# Binding a cupin across aromatic rings, a strand edge and mixed charges

A site that combines aromatic rings, an exposed strand and both kinds of charge asks a lot of a small binder. It has to cover the greasy surfaces while finding partners for the polar groups it takes away from water. Here a 74-residue minibinder faced such a site on a cupin type-2 domain-containing protein.

Target sequence: MGEHSQAVITTAEERPLEEWNDPSRGRISWHTLFSSDRTPTDSMTAGVAEIAPGSGALQPHRHEQPEIYFILEGTGILTVDGRETAVTTGTAVFIPSNAEHGIRNDSNANVKLLYVFPTGSFEDVVYRFGED

Starting binder: MSLREKLEEVAEEMYELAKSGMINAVSKEAEKLGLDDKAIIAFNRFLKEYIKEGELSPEEIIEKAVEDTVKKLD

Structure prediction before any mutation:
Amino acid sequence: MGEHSQAVITTAEERPLEEWNDPSRGRISWHTLFSSDRTPTDSMTAGVAEIAPGSGALQPHRHEQPEIYFILEGTGILTVDGRETAVTTGTAVFIPSNAEHGIRNDSNANVKLLYVFPTGSFEDVVYRFGED
Amino acid sequence: MSLREKLEEVAEEMYELAKSGMINAVSKEAEKLGLDDKAIIAFNRFLKEYIKEGELSPEEIIEKAVEDTVKKLD
């Protein structure tokens, strides 16, 4: 790494769309905003995820990094360590290290959220999906 | 199970994830094997490197990435 990095400004629409669509991980898409393997940034990884209406979901999983969700749009059902909570626009969630969590969209509208990890690259994060 | 045996068990799944450029993920079956994050991250990186080179078959890529990961972590 060279000298001090400059601010990086981007939008979700400018970033490639990525997705999972399978029973074990769920049906979810996202745009990675910052991750050191893709952007000239460090220390933090962040992006915007979208969970389609009806059957959209991110299945329960855990990872070593704590995580923040901030709900940008819609209403989803968040599960953390087996407890369900409805989350809607403006809700912030702190997910502790290794807490099992998932989110599903039972509604008829899109759910959109910001996610943030305190590590520089998505490549540092290993998603471990639950055994239930 | 040895590290090599664990990697061989998950290799096809990990190859498909690496080919897509996706985040490191472990299925429920692979979770039972107890692979740690370092092994998964290293294996995924070797897979991506060989895939990008475009010179080897999928089977050859898996074999070399398993070998390289074992060498790196042993």

Nothing was measured at the bench: all structures and effects on binding were computed.

In the starting model, a binder loop lay against the target's Trp20 and Trp30, a short binder strand paired with target Tyr127, and the binder's second and third helices met target Val126 and Arg128. Each step edited the best design so far.

## The aromatic patch and its polar surroundings

Bearing A25L and D36Y, the binder was predicted to bind less strongly. Its Ala25, in the strand, had rested against target Trp20, while its loop residue Asp36 only grazed target Arg128. Leucine may have been too bulky for alanine's place, but the variant could not be positioned reliably, and either edit could have been responsible.

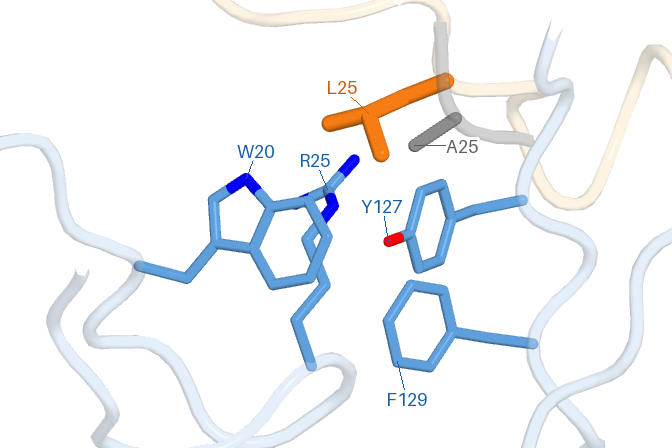
A25L near target Trp20, Tyr127 and Phe129, with the old side chain in gray, the new one in orange and target residues in blue. The close-ups each come from a single predicted structure, whose polar contacts are dashed; the text follows the consensus of the predictions, so the two can differ.

In the modelled complex, the variant with L17H and E31M bound far less favorably than the best design so far. Binder Leu17, in the first helix, had leaned on target Arg25, and binder Glu31, in the second, had formed salt bridges with target Arg62 and Arg128. Methionine offers similar reach without the charge, so losing those bridges was a plausible cost.

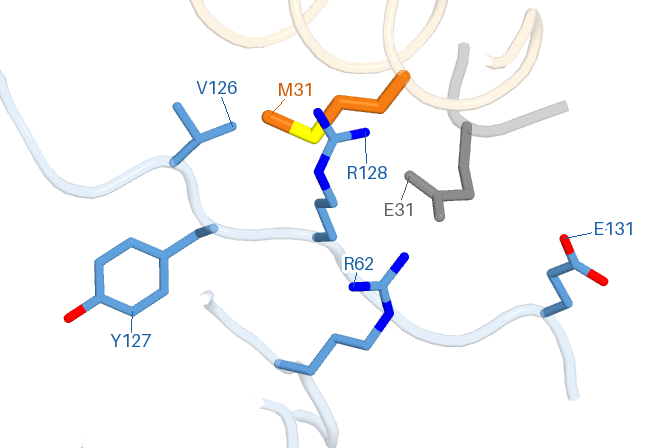
E31M overlaid on the earlier design's pose, beside target Arg62 and Arg128.

Relative to the best design so far, K28R with I41Y greatly weakened the predicted association. The binder's Lys28, in the second helix, had lain along target Gly130 and Glu131, and its Ile41, in the third, against target Asp124 and Val126. Arginine preserves the charge, which makes the bulky tyrosine the more obvious suspect, though neither edit was tried alone.

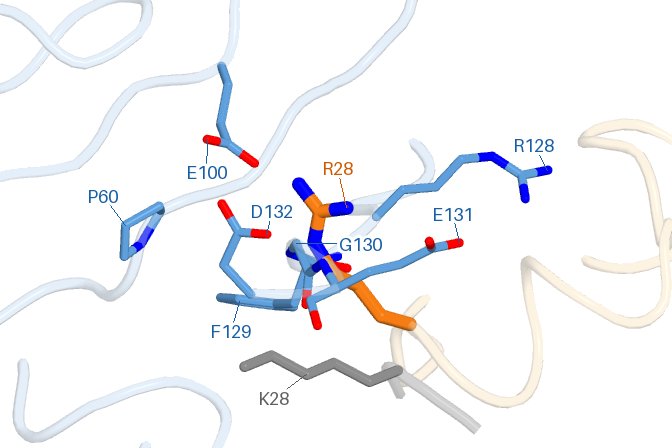
K28R overlaid on the earlier pose, near target Gly130, Glu131 and Asp132.

With G21R and I41R, the binder was expected to bind much less strongly. Its loop residue Gly21 had only brushed target Glu18. Arginine there would restrict the backbone, while at binder position 41 it put a long, charged chain where isoleucine had covered target Val126. The acidic target residues nearby apparently did not compensate.

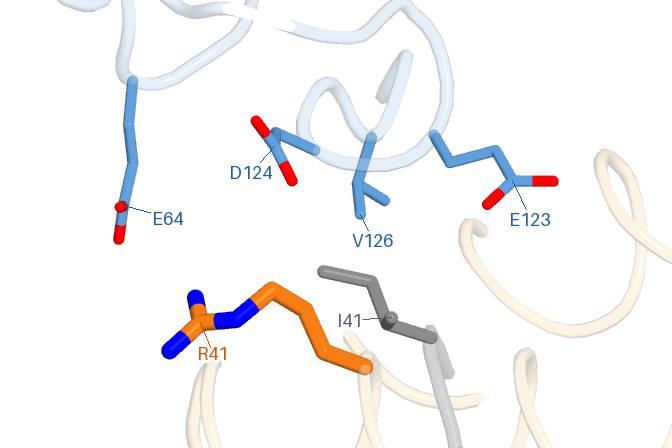
I41R overlaid on the earlier pose, with target Glu123, Asp124 and Val126.

The variant with V26T and K28N was computed to bind about as favorably as the starting design, which stayed in place. Binder Thr26 kept valine's backbone hydrogen bond to target Tyr127, as suits a similarly shaped residue, and touched target Arg128. Binder Asn28 largely let go of target Gly130 and Glu131. Elsewhere, binder Glu13 gained a salt bridge to target Arg25 and binder Glu31 lost its packing against target Arg128, so gains and losses may have cancelled.

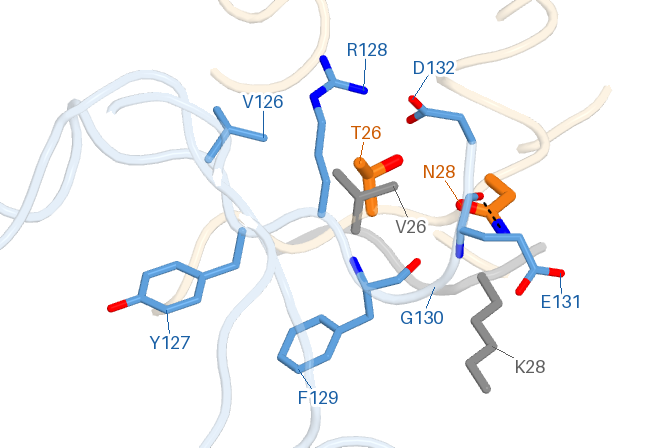
V26T and K28N along the target stretch from Val126 to Asp132.

## Around the target's Arg128 and Val126

On its own, E31W sharply weakened the predicted association. The binder's glutamate had paired with target Arg62 and Arg128, and tryptophan replaced it with a large, neutral ring system. No dependable binding geometry emerged, so lost charge and added bulk both remained possible causes.

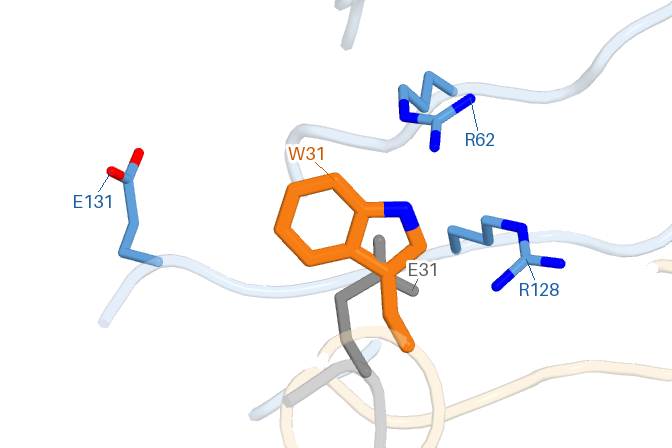
E31W beside target Arg62, Arg128 and Glu131.

Carrying I40E, the binder was predicted to bind far less strongly. Its Ile40, in the third helix, had sat against target Val126. A carboxylate is costly to pull out of water against a valine, and the nearby target Arg128 seemingly could not repay that cost.

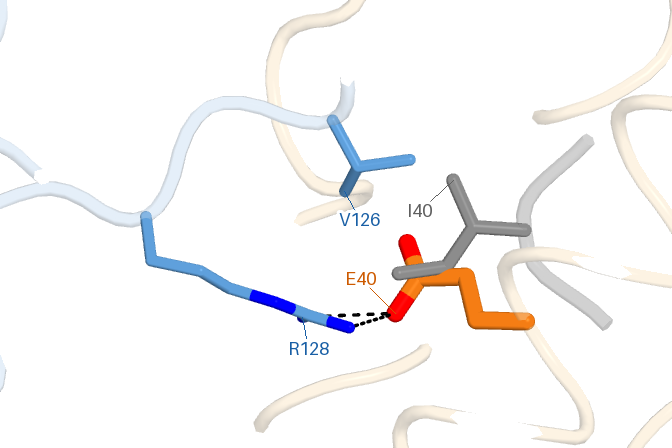
I40E next to target Val126 and Arg128.

In the computed complex, the variant with M22L and L35E bound much less favorably. Both binder positions lay in loops: Met22 had touched target Trp20, and Leu35 had hydrogen-bonded through its backbone to target Arg128. Leucine is still greasy and glutamate has the same backbone, so these contacts did not readily explain the loss.

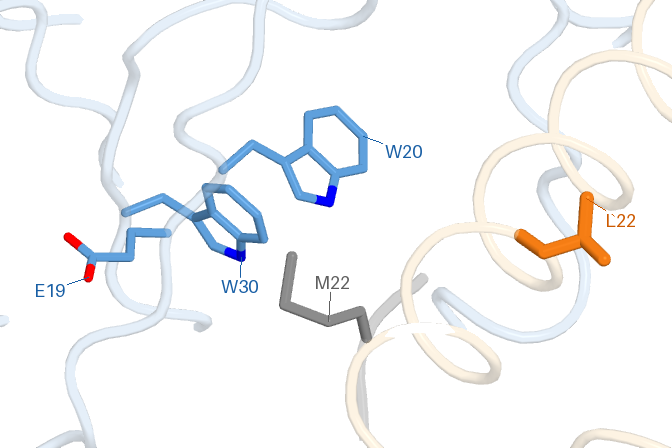
M22L overlaid on the earlier pose, near target Glu19, Trp20 and Trp30.

## The rim of the interface

K48R left the predicted association essentially unchanged and was not kept. At this third-helix position, lysine and arginine alike only skimmed target Glu123, so exchanging one positive side chain for another probably had little to act on.

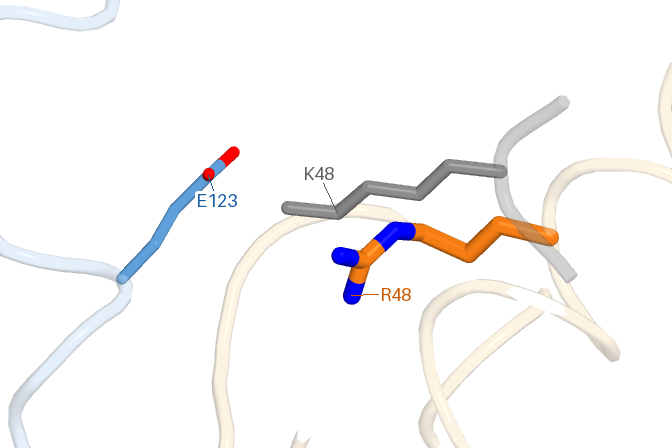
K48R and target Glu123.

Bearing L17P and M22R, the binder was modelled to bind with about the same strength, and these edits were also set aside. Its Leu17 and Met22 had touched target Arg25 and Trp20, respectively, whereas neither replacement held a lasting contact. Those original contacts therefore looked dispensable, although tolerance of proline in a helix was surprising.

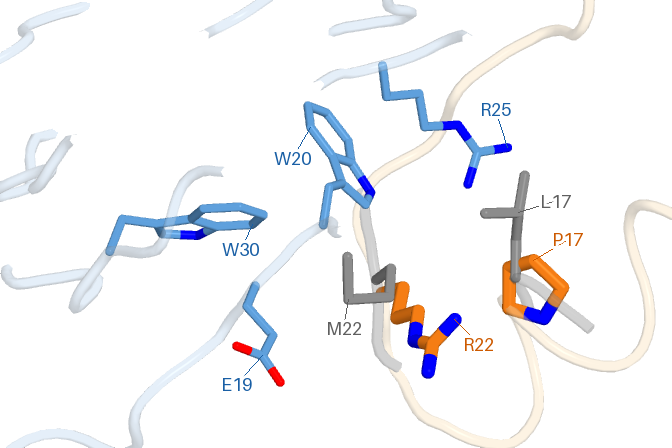
M22R and L17P with target Trp20, Arg25 and Trp30.

## The strand edge and the neighboring arginines

In the model, the variant with V26Y and L35N bound less favorably than the best design so far. The binder's Val26 and Leu35 had made backbone hydrogen bonds to target Tyr127 and Arg128, respectively. Such bonds can survive a side-chain swap, so the edits may instead have disturbed the local shape that presented them.

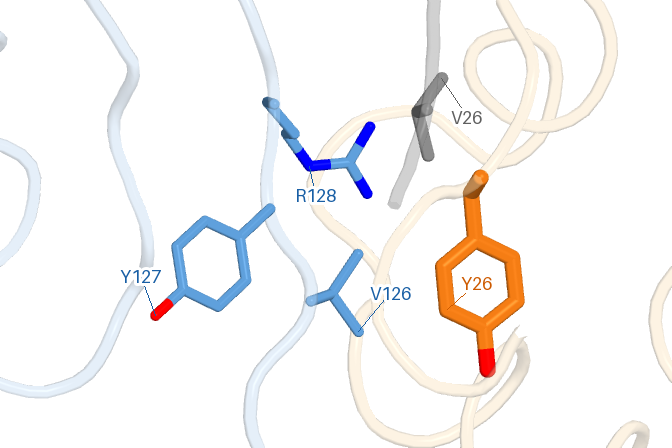
V26Y beside target Val126, Tyr127 and Arg128.

Together, V26A and I41H weakened the computed association. Alanine favors a strand less than valine or threonine does, which could have loosened the pairing with target Tyr127. Histidine was also a more polar neighbor for target Val126 than isoleucine had been. The two effects could not be separated.

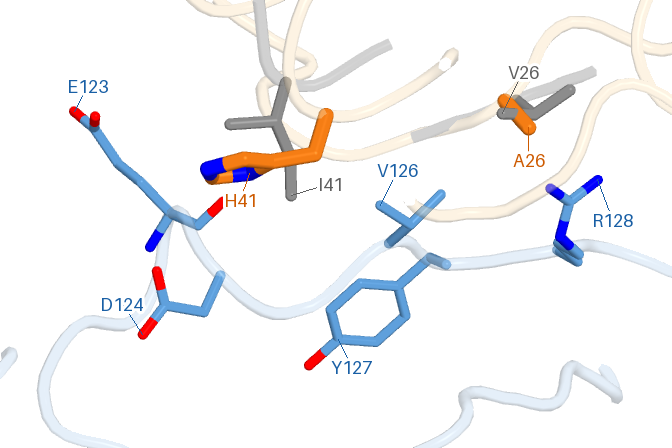
V26A and I41H near target Asp124, Val126 and Tyr127.

With E31R alone, the binder was predicted to bind far less strongly. A positive side chain replaced the acid that had bridged target Arg62 and Arg128, presumably turning attraction into repulsion. Methionine, tryptophan and arginine differ widely, but all removed the negative charge.

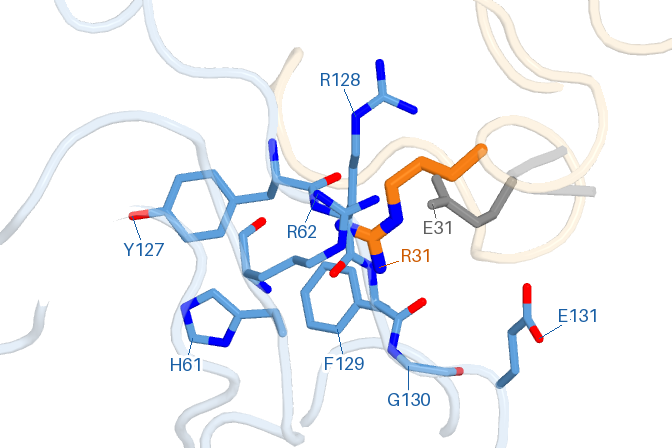
E31R overlaid on the earlier pose, with target Arg62 and Arg128.

In the modelled complex, the variant with M22P and E31D bound more favorably, and it became the best design so far. Binder Asp31 kept the salt bridges to target Arg62 and Arg128 with a shorter side chain, while binder Pro22 touched target Arg38 where methionine had touched target Trp20. Both new residues are less flexible, which may have lowered the cost of settling into place, but neither could be credited alone.

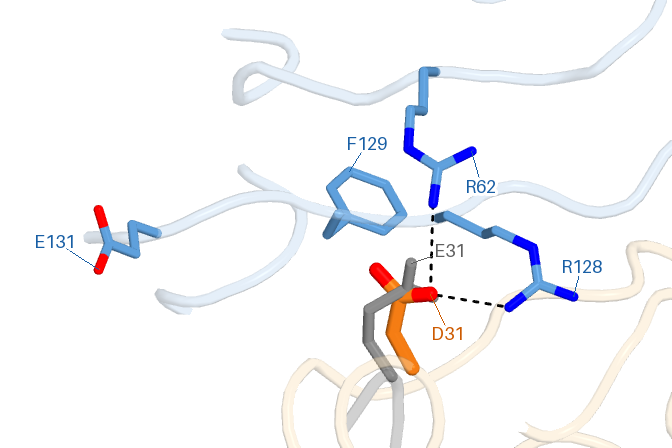
E31D among target Arg62, Arg128, Phe129 and Glu131.

Relative to that design, K28F with D37E weakened the predicted association. Binder Lys28 had rested on target Glu131. Binder Asp37, in the third helix, had touched target Val126 and bridged to target Arg128 while lying close to the negative target Glu64. A longer acid might have upset that balance, though the phenylalanine could also have contributed.

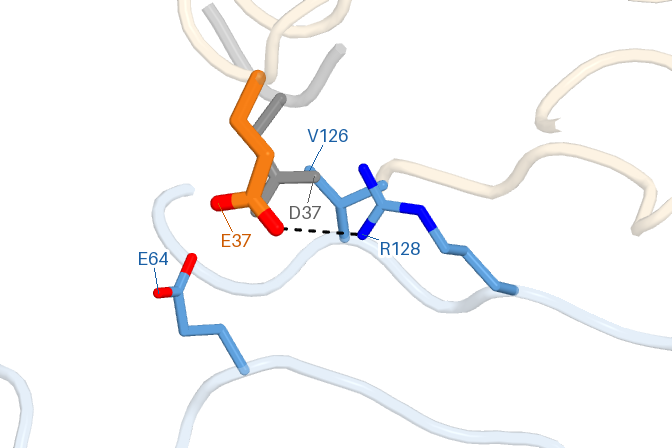
D37E with target Glu64, Val126 and Arg128.

## The binder loop and its adjoining strand

Bearing G21T, the binder was predicted to bind much more strongly, and the edit was carried forward. Its Gly21 had no persistent target contact, whereas Thr21 nestled against target Trp20. Binder Pro22 also gained contact with target Trp30, and binder Ala25 with target Trp20, while binder Val26 lost its packing against target Val126. Threonine probably helped by covering part of the ring and steadying the loop.

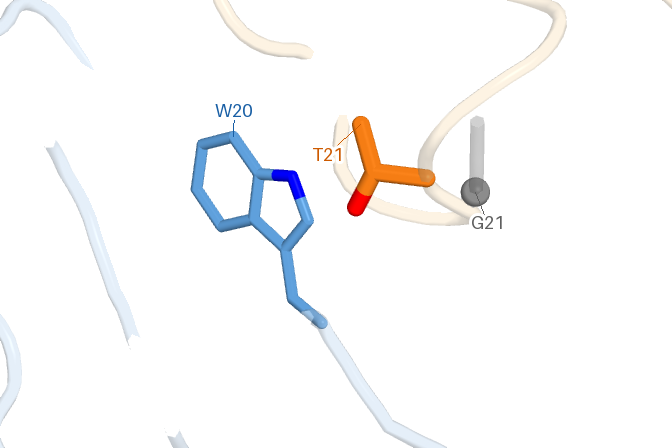
G21T beside target Trp20, with the old binder overlaid on the new pose.

The variant adding N24I and K28Y was computed to bind more favorably, and both edits were kept. At binder position 24, isoleucine gave up asparagine's hydrogen bond to the target Glu123 backbone and its contact with target Val126. It lay against Glu123 instead and stayed paired with target Tyr127.

Binder Tyr28 met target Gly130 and Glu131, where lysine had most recently touched target Asp132. The binder's Tyr28 and Val26 both gained backbone hydrogen bonds to target Phe129, and its Ala25 shifted from target Trp20 to target Tyr127 and Phe129. Longer strand pairing was a plausible source of the pair's benefit.

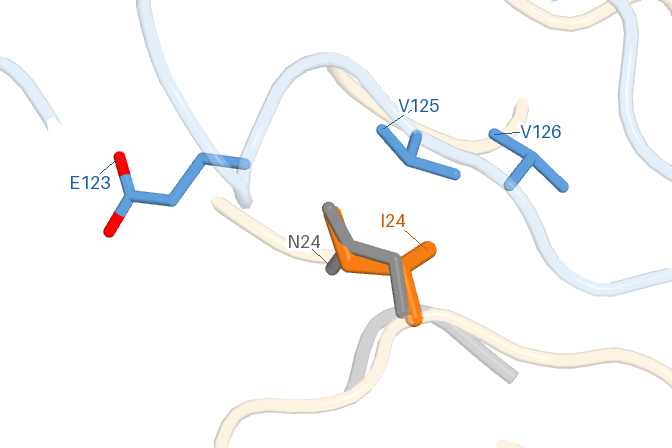
N24I near target Glu123, Val125 and Val126.

Against the best design so far, I23Y with D37G greatly weakened the predicted association. Binder Ile23 had fitted among target Trp20, Trp30, Phe122 and Tyr127, where tyrosine may have been too large. Glycine at binder position 37 removed the acid that bridged to target Arg128 and could also have loosened the helix. Either might have accounted for the loss.

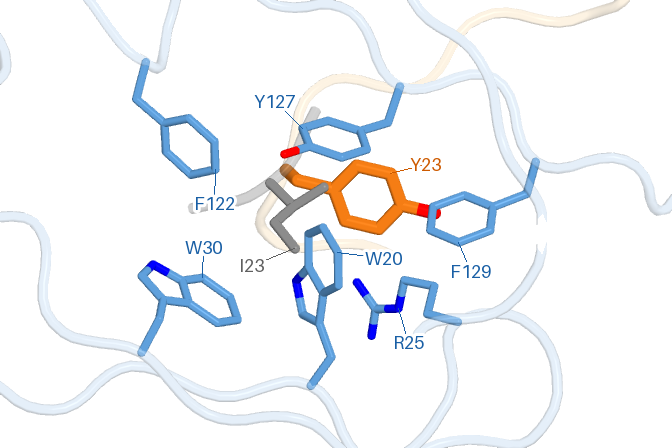
I23Y among target Trp20, Trp30, Phe122 and Tyr127.

## The whole interface

The best design overall carried G21T, M22P, N24I, K28Y and E31D. It was predicted to bind far better than the starting binder, with a confidently modelled interface.

Final binder: MSLREKLEEVAEEMYELAKSTPIIAVSYEADKLGLDDKAIIAFNRFLKEYIKEGELSPEEIIEKAVEDTVKKLD

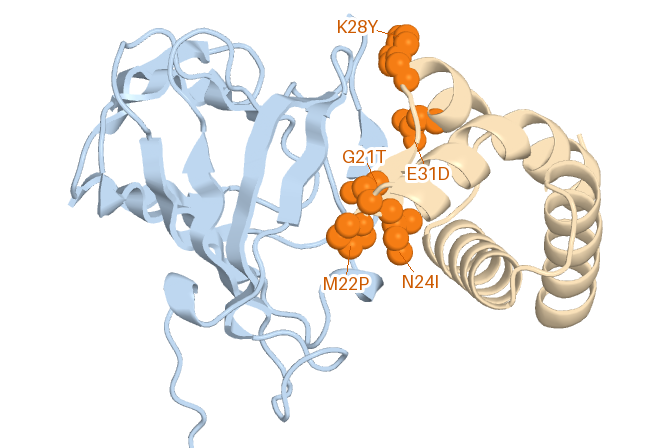
The final complex, with the target in pale blue, the binder in pale orange and side chains that differ from the start as orange spheres.

At the target's aromatic patch, the predictions favored compact binder side chains: threonine at 21 against target Trp20, the clearest single gain, and isoleucine at 23 among the rings, with proline accepted between them. Along the strand, they favored backbone pairing with target Tyr127 and Phe129, presented by binder Ile24, a small Ala25, a beta-branched residue at 26 and Tyr28.

On the binder's helices, the models preferred an acid at 31 for target Arg62 and Arg128, and retained aspartate at 37 and nonpolar isoleucines at 40 and 41 over target Val126. They argued most directly against removing the negative charge at 31 or introducing one at 40. More tentatively, since those edits came in pairs, they discouraged extra bulk at 23 and 25, polar replacements for Leu35, and large or polar residues at 41.